User: The target is a fungal cyclin-dependent kinases regulatory subunit: MHAFILLLEIFGGKVDPGTMSHVPITQRKQLQNDILEYRDSIVYSDKYTDDYFEYRHVILPKPLAKYVLTDRLMTDEEWRGIGIQQSLGWEHYMIHAPEPHVIMFRREKNYTEKYLMMRKGKQTINVQ

The starting binder is a nanobody: QVQLVESGGGSVQPGESLRLSCQASGRSIRYFLMAWYRQAPGKQRELVARIFPNGSTAYGDSAWGRFTISRDNTRNTVYLQMTSLNVEDTAVYYCNGLAPPRGDPRRFGEYWGRGTQVTVSS

The predicted pose of the binder on its target:
Amino acid sequence: MHAFILLLEIFGGKVDPGTMSHVPITQRKQLQNDILEYRDSIVYSDKYTDDYFEYRHVILPKPLAKYVLTDRLMTDEEWRGIGIQQSLGWEHYMIHAPEPHVIMFRREKNYTEKYLMMRKGKQTINVQ
Amino acid sequence: QVQLVESGGGSVQPGESLRLSCQASGRSIRYFLMAWYRQAPGKQRELVARIFPNGSTAYGDSAWGRFTISRDNTRNTVYLQMTSLNVEDTAVYYCNGLAPPRGDPRRFGEYWGRGTQVTVSS
Repeated sequence: MHAFILLLEIFGGKVDPGTMSHVPITQRKQLQNDILEYRDSIVYSDKYTDDYFEYRHVILPKPLAKYVLTDRLMTDEEWRGIGIQQSLGWEHYMIHAPEPHVIMFRREKNYTEKYLMMRKGKQTINVQ
Repeated sequence: QVQLVESGGGSVQPGESLRLSCQASGRSIRYFLMAWYRQAPGKQRELVARIFPNGSTAYGDSAWGRFTISRDNTRNTVYLQMTSLNVEDTAVYYCNGLAPPRGDPRRFGEYWGRGTQVTVSS
């Protein structure tokens, strides 16, 4: 318990637990069960690029898609909180309202090489 | 600016096939999220098919198993191959393009064609 507070003080930072705060309290237990049942049905696309970003989209099964925010972009914690599992740096960058089950992500091009490999030194991390 | 022009619509009998084309001009659609939508009289516009820059696709419920979206970036064109058409497929079909934002995530480009009529009648 107190290690949590000490870690926050040491790193000058934030604790970033996955969150269901965007989901009504009465639905959070069902969301936990839906994640356990349907997370393996989430489709993660291959990456694609333009000159500045790399992109990925994630297609949610209907039982998880009902928890997606439709009026604003989700934070990292919010989309992790509905069962999406991918590496650091991805941002939800666009909502197309007729297709709420398709979650569109982008991040800086070559993010892994620029931030994860250099920070970790000699190890290459090939993460999703 | 981007202009999208649909073609290939027309009148056909149930069970027949049609191929729609969407020609883009002004910019390359190589990085665009392209789609076909349709709107039948008195109904809301609905997704038929979406195609992403890497060629992966997503289909609306009404198109499942009968329609195929494809793209040819060298011709700056998107296609919708429709088979086993029935009367419920009668609608205006619209090409849609989404240009990913460069700065503010809320400011993406969205483009629509004027539509092409598809009529399926016996």

Where do they meet?

Model: On target strands and loops that include Tyr48, Tyr55, His57, Tyr93, Met94, His96 and Glu99. All three of the binder's CDR loops contribute, along with some framework residues. Numbering is sequential along each chain, not an antibody scheme. Every structure and binding outcome here is a computer prediction, not a measurement.

User: Suppose the binder gets Pro53→Thr and Pro105→Trp. These prolines rest against target Tyr48 and Tyr93, respectively. What happens?

Model: Binding probably weakens relative to the parent, the best design so far. The candidate has no reliable pose, so its contacts are unknown, and either change could be responsible.

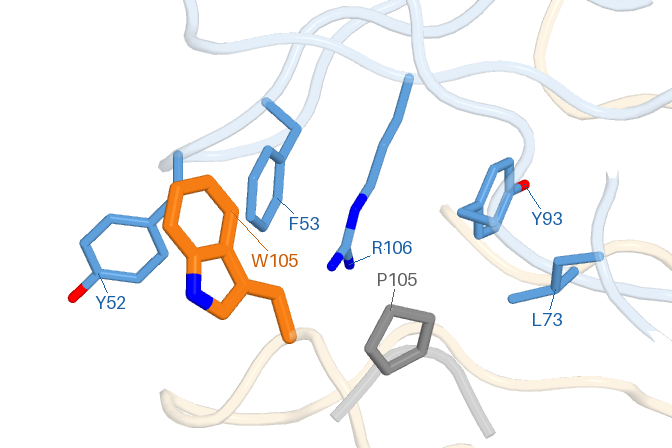
Pro105→Trp overlaid on the parent's pose, with the old side chain gray, the new one orange, and target residues including Tyr93 and Arg106 blue. Each close-up shows one of several predicted models, with close polar atoms joined by dashes; the text counts only contacts that most of the models share.

User: Binder Ser56 hydrogen-bonds to target His57, and Leu98 lies against target Met94 and His96. Do Ser56→Lys and Leu98→Phe weaken or strengthen the grip?

Model: They weaken the predicted grip, leaving the pose uncertain. Either larger side chain might crowd the interface.

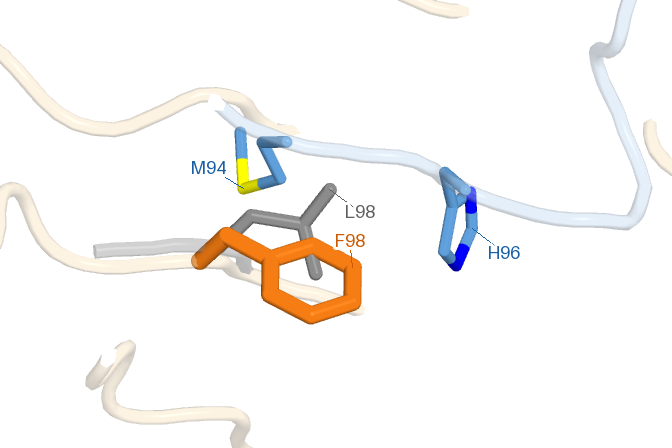
Leu98→Phe overlaid on the parent's pose, beside target Met94 and His96.

User: What would you expect from Pro100→Ala in CDR3, where the proline contacts target Tyr55?

Model: Expect weaker binding, likely. No dependable pose emerges, but alanine may give up both proline's stiffness and its fit against the aromatic ring.

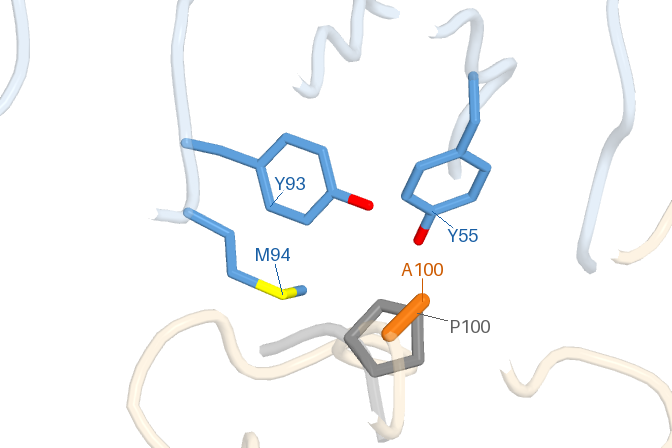
Pro100→Ala with target Tyr55, Tyr93 and Met94.

User: Binder Arg50 hydrogen-bonds to target His96 and forms a salt bridge with Glu99. Suppose Arg50→His is introduced?

Model: Binding would probably weaken. The new contacts are unclear, but histidine, shorter and mostly neutral, is unlikely to preserve the bridge.

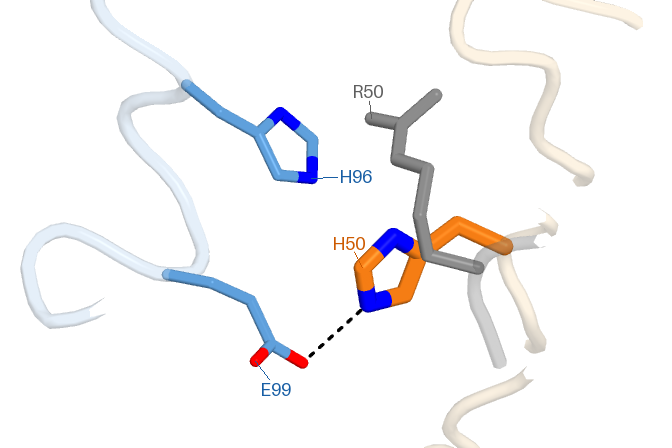
Arg50→His with target His96 and Glu99.

User: Do Ser56→Leu and Leu98→Thr, at the positions touching target His57 and Met94/His96, loosen or tighten the grip?

Model: They are predicted to loosen it, with no settled pose. Losing serine's hydrogen bond or leucine's nonpolar packing could each explain this.

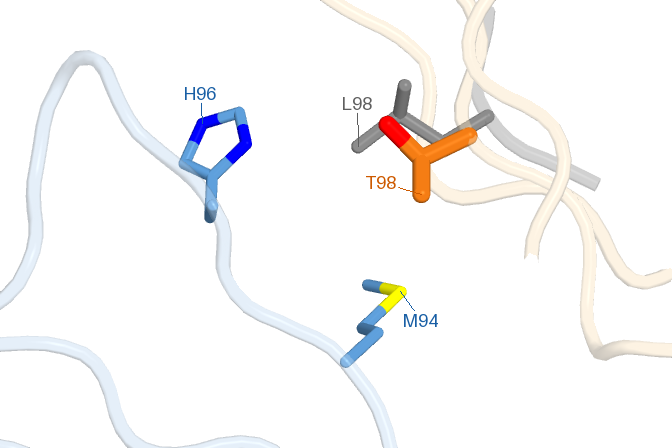
Leu98→Thr with target Met94 and His96.

User: Binder Phe52 sits against target His57 and Val102, and Pro105 against target Tyr93. What should I expect from Phe52→Tyr with Pro105→Val?

Model: Expect weaker binding. Without a trustworthy pose, the contacts offer no explanation, and this candidate cannot separate the two changes.

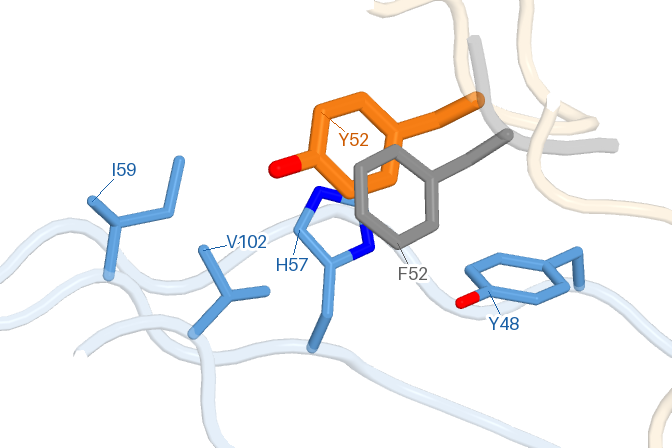
Phe52→Tyr with target Tyr48, His57, Ile59 and Val102.

User: Binder Tyr31 contacts target Thr49 and Asp50, while Gly103's backbone hydrogen-bonds to target Arg106. What happens with Tyr31→Leu and Gly103→His?

Model: Binding likely improves, and both changes carry forward into a new parent. Leu31 keeps the old contacts and adds target Tyr55, while His103 only grazes target Arg106. Binder Arg30 gains a hydrogen bond to the target's Thr49 backbone, and binder Leu33 and Leu47 now meet target His96 and Pro98, respectively. Binder Tyr37 loses its His96 contacts and its hydrogen bond to Glu99. Leucine may fit more snugly beside Tyr55, though neither change can be credited alone.

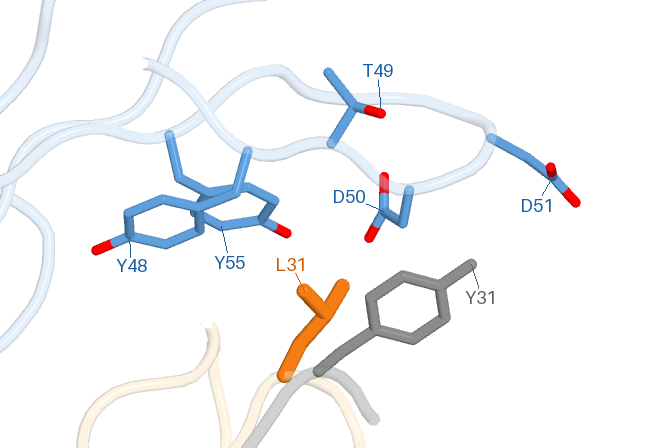
Tyr31→Leu with target residues including Thr49, Asp50 and Tyr55.

User: In this parent, Arg30 bonds to target Thr49, and Ser56 only brushes target His57. Do Arg30→Pro and Ser56→Tyr weaken or strengthen the grip?

Model: They greatly weaken the predicted grip, and placement becomes unreliable. Proline might distort CDR1, or tyrosine might be too bulky.

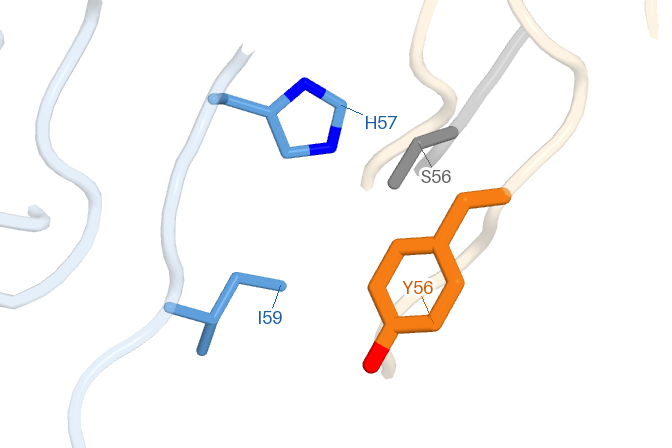
Ser56→Tyr with target His57 and Ile59.

User: What would you expect from Ser56→Ile alone, at that light contact with target His57?

Model: Expect much weaker binding, with no clear pose. Every candidate enlarging this serine fares worse, suggesting that CDR2 needs something small here, though only isoleucine is tried alone.

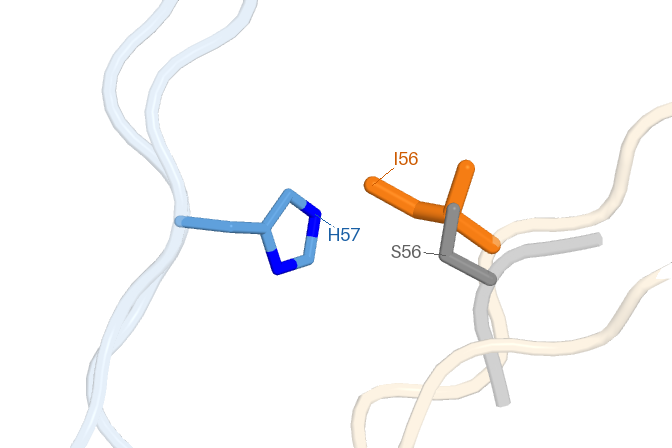
Ser56→Ile with target His57.

User: Binder Leu31 touches target Thr49, Asp50 and Tyr55, while Pro100 touches target Tyr55 and Tyr93. Suppose Leu31→Arg and Pro100→Met come together?

Model: Binding would probably weaken sharply. The pose is uncertain, but long, flexible side chains may fit poorly around Tyr55, despite the nearby acidic Asp50 that could attract arginine.

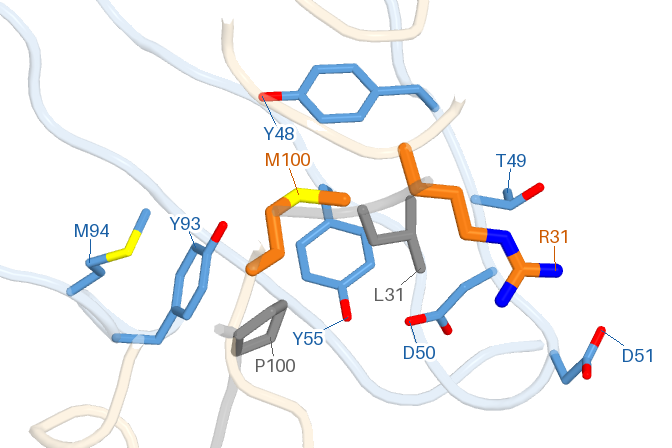
Leu31→Arg and Pro100→Met with target residues including Asp50, Tyr55 and Tyr93.

User: Binder Pro101 leans on target Tyr93, and its backbone hydrogen-bonds to target Arg106. The binder's own Arg106 has no steady contact. Do Pro101→Asp and Arg106→Phe tighten or loosen the grip?

Model: They loosen the modelled grip greatly, leaving no dependable pose. Aspartate may suit Tyr93's ring poorly, or losing arginine may alter CDR3.

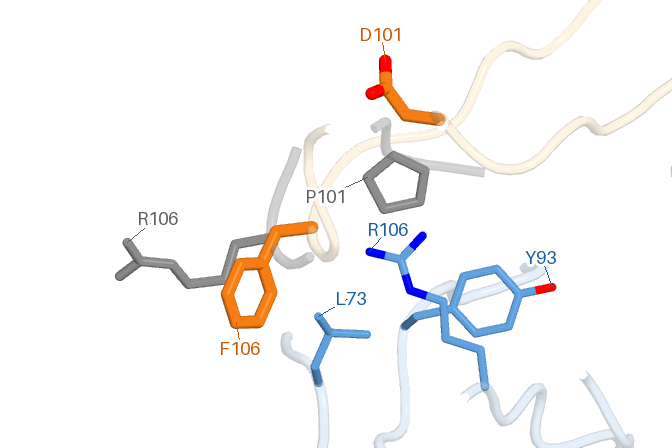
Binder Pro101→Asp and Arg106→Phe with target Leu73, Tyr93 and Arg106.

User: What should I expect from Phe52→Tyr alone? The phenylalanine now contacts target His57, Val102 and Met104.

Model: Much weaker binding, likely. The new contacts are unknown, but this largely nonpolar patch may have neither room nor a partner for the added hydroxyl.

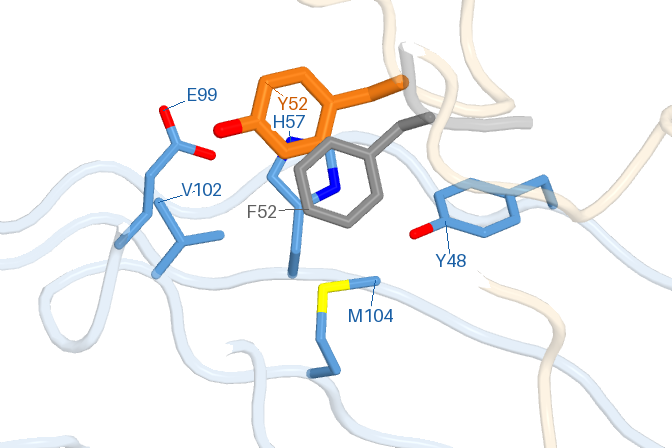
Phe52→Tyr with target residues including His57, Val102 and Met104.

User: Suppose the binder gets Arg106→Pro, replacing a residue without a steady target partner?

Model: Binding probably weakens greatly, and no reliable pose remains. Direct contacts don't explain this; proline may force CDR3 into an unsuitable shape.

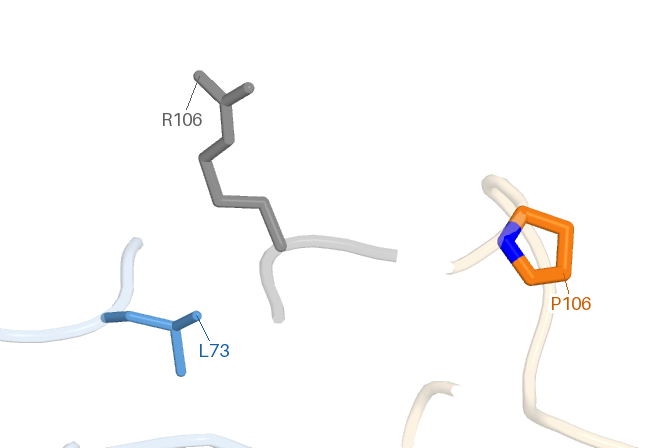
Binder Arg106→Pro overlaid on the parent's pose, near target Leu73.

User: Does Phe52→Pro, replacing the ring against target His57, Val102 and Met104, weaken or strengthen the grip?

Model: It weakens the predicted grip severely. Placement is uncertain, but proline probably cannot cover the patch and may disturb the backbone. Together with tyrosine's result, this suggests a close fit for phenylalanine.

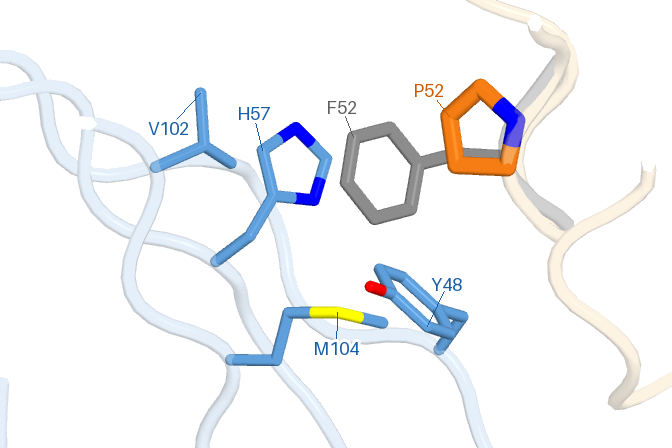
Phe52→Pro overlaid on the parent's pose, with target Tyr48, His57, Val102 and Met104.

User: What would you expect from Arg50→His in this parent, where arginine lies against target His96 and bridges to Glu99?

Model: Expect far weaker binding, again without a settled pose. Losses in both parents suggest that arginine's reach and charge matter.

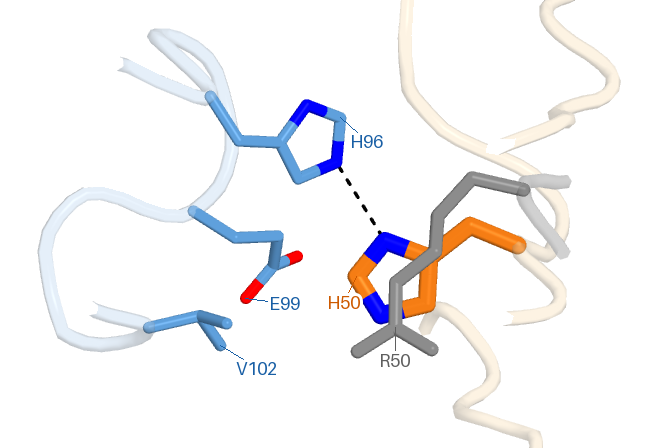
Arg50→His with target His96, Glu99 and Val102.

User: Binder Phe108 only skims target Met94. What happens with Phe108→Met?

Model: Binding would probably drop steeply, with no clear pose. So light a contact hardly explains that; perhaps the ring also supports CDR3's shape.

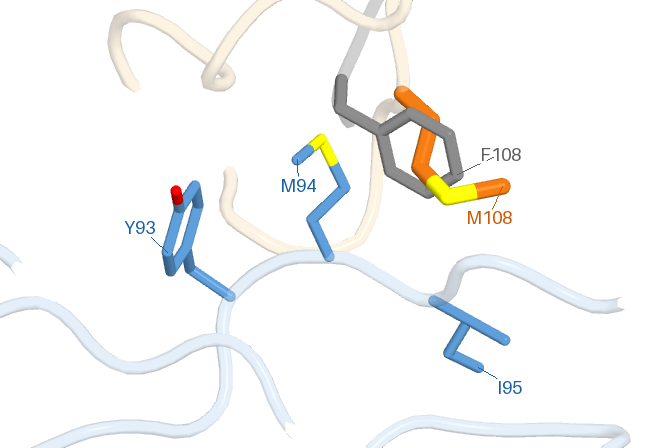
Phe108→Met with target Tyr93, Met94 and Ile95.

User: Binder Pro105 now just grazes target Arg106. Does Pro105→Leu weaken or strengthen the grip?

Model: It greatly strengthens the predicted grip, and the change is kept. Leu105 still only grazes that arginine. Elsewhere, binder Tyr37 regains its hydrogen bond to target His96, binder Leu47 also meets His96, and binder His103 reaches target Phe53. The benefit may be indirect, with leucine letting CDR3 settle differently. Tryptophan and valine here come only in weaker candidates with a second change, so removing proline is not necessarily enough.

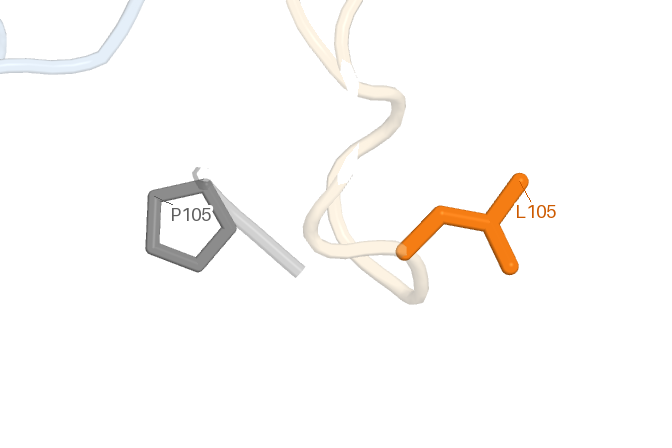
Pro105→Leu with the earlier binder overlaid on the new pose, and no target residue close enough to draw.

User: Which design is best overall?

Model: The one carrying Tyr31→Leu, Gly103→His and Pro105→Leu, with a confidently modelled interface and far better predicted binding than the start: QVQLVESGGGSVQPGESLRLSCQASGRSIRLFLMAWYRQAPGKQRELVARIFPNGSTAYGDSAWGRFTISRDNTRNTVYLQMTSLNVEDTAVYYCNGLAPPRHDLRRFGEYWGRGTQVTVSS

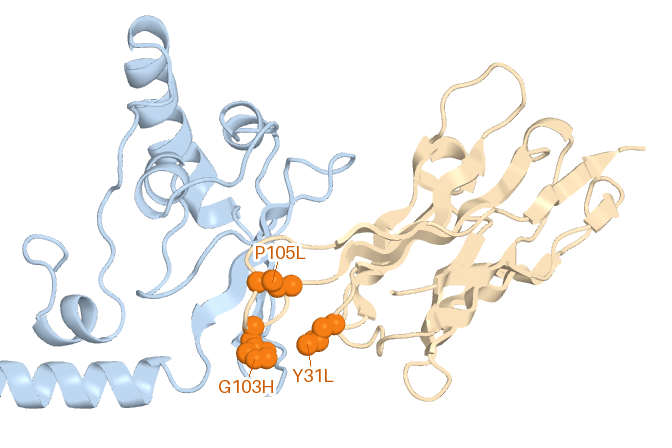
The final complex, with the target pale blue, the binder pale orange and the changed side chains as orange spheres.

User: What does this target want from a binder?

Model: The predictions favor close, mostly nonpolar packing. Binder Leu31 and Pro100 meet target Tyr55, Pro100 and Pro101 meet target Tyr93, and Pro53 meets target Tyr48. Binder Phe52 covers target His57, Val102 and Met104, while Leu98 and Phe108 lie against target Met94.

They also favor polar anchors: a long, positive Arg50 opposite target Glu99, and hydrogen bonds from binder Tyr37 to target His96, Arg30 to the target's Thr49 backbone, and Pro101's backbone to target Arg106. In CDR3, they favor Leu105 alongside His103, which rests against target Tyr52 and Phe53.

They argue against enlarging binder Ser56, shortening Arg50, trimming Pro100, or swapping Phe52 for tyrosine or proline. Sparse contact does not make a position free to change: proline at binder 106 and methionine at 108 both carry large predicted costs.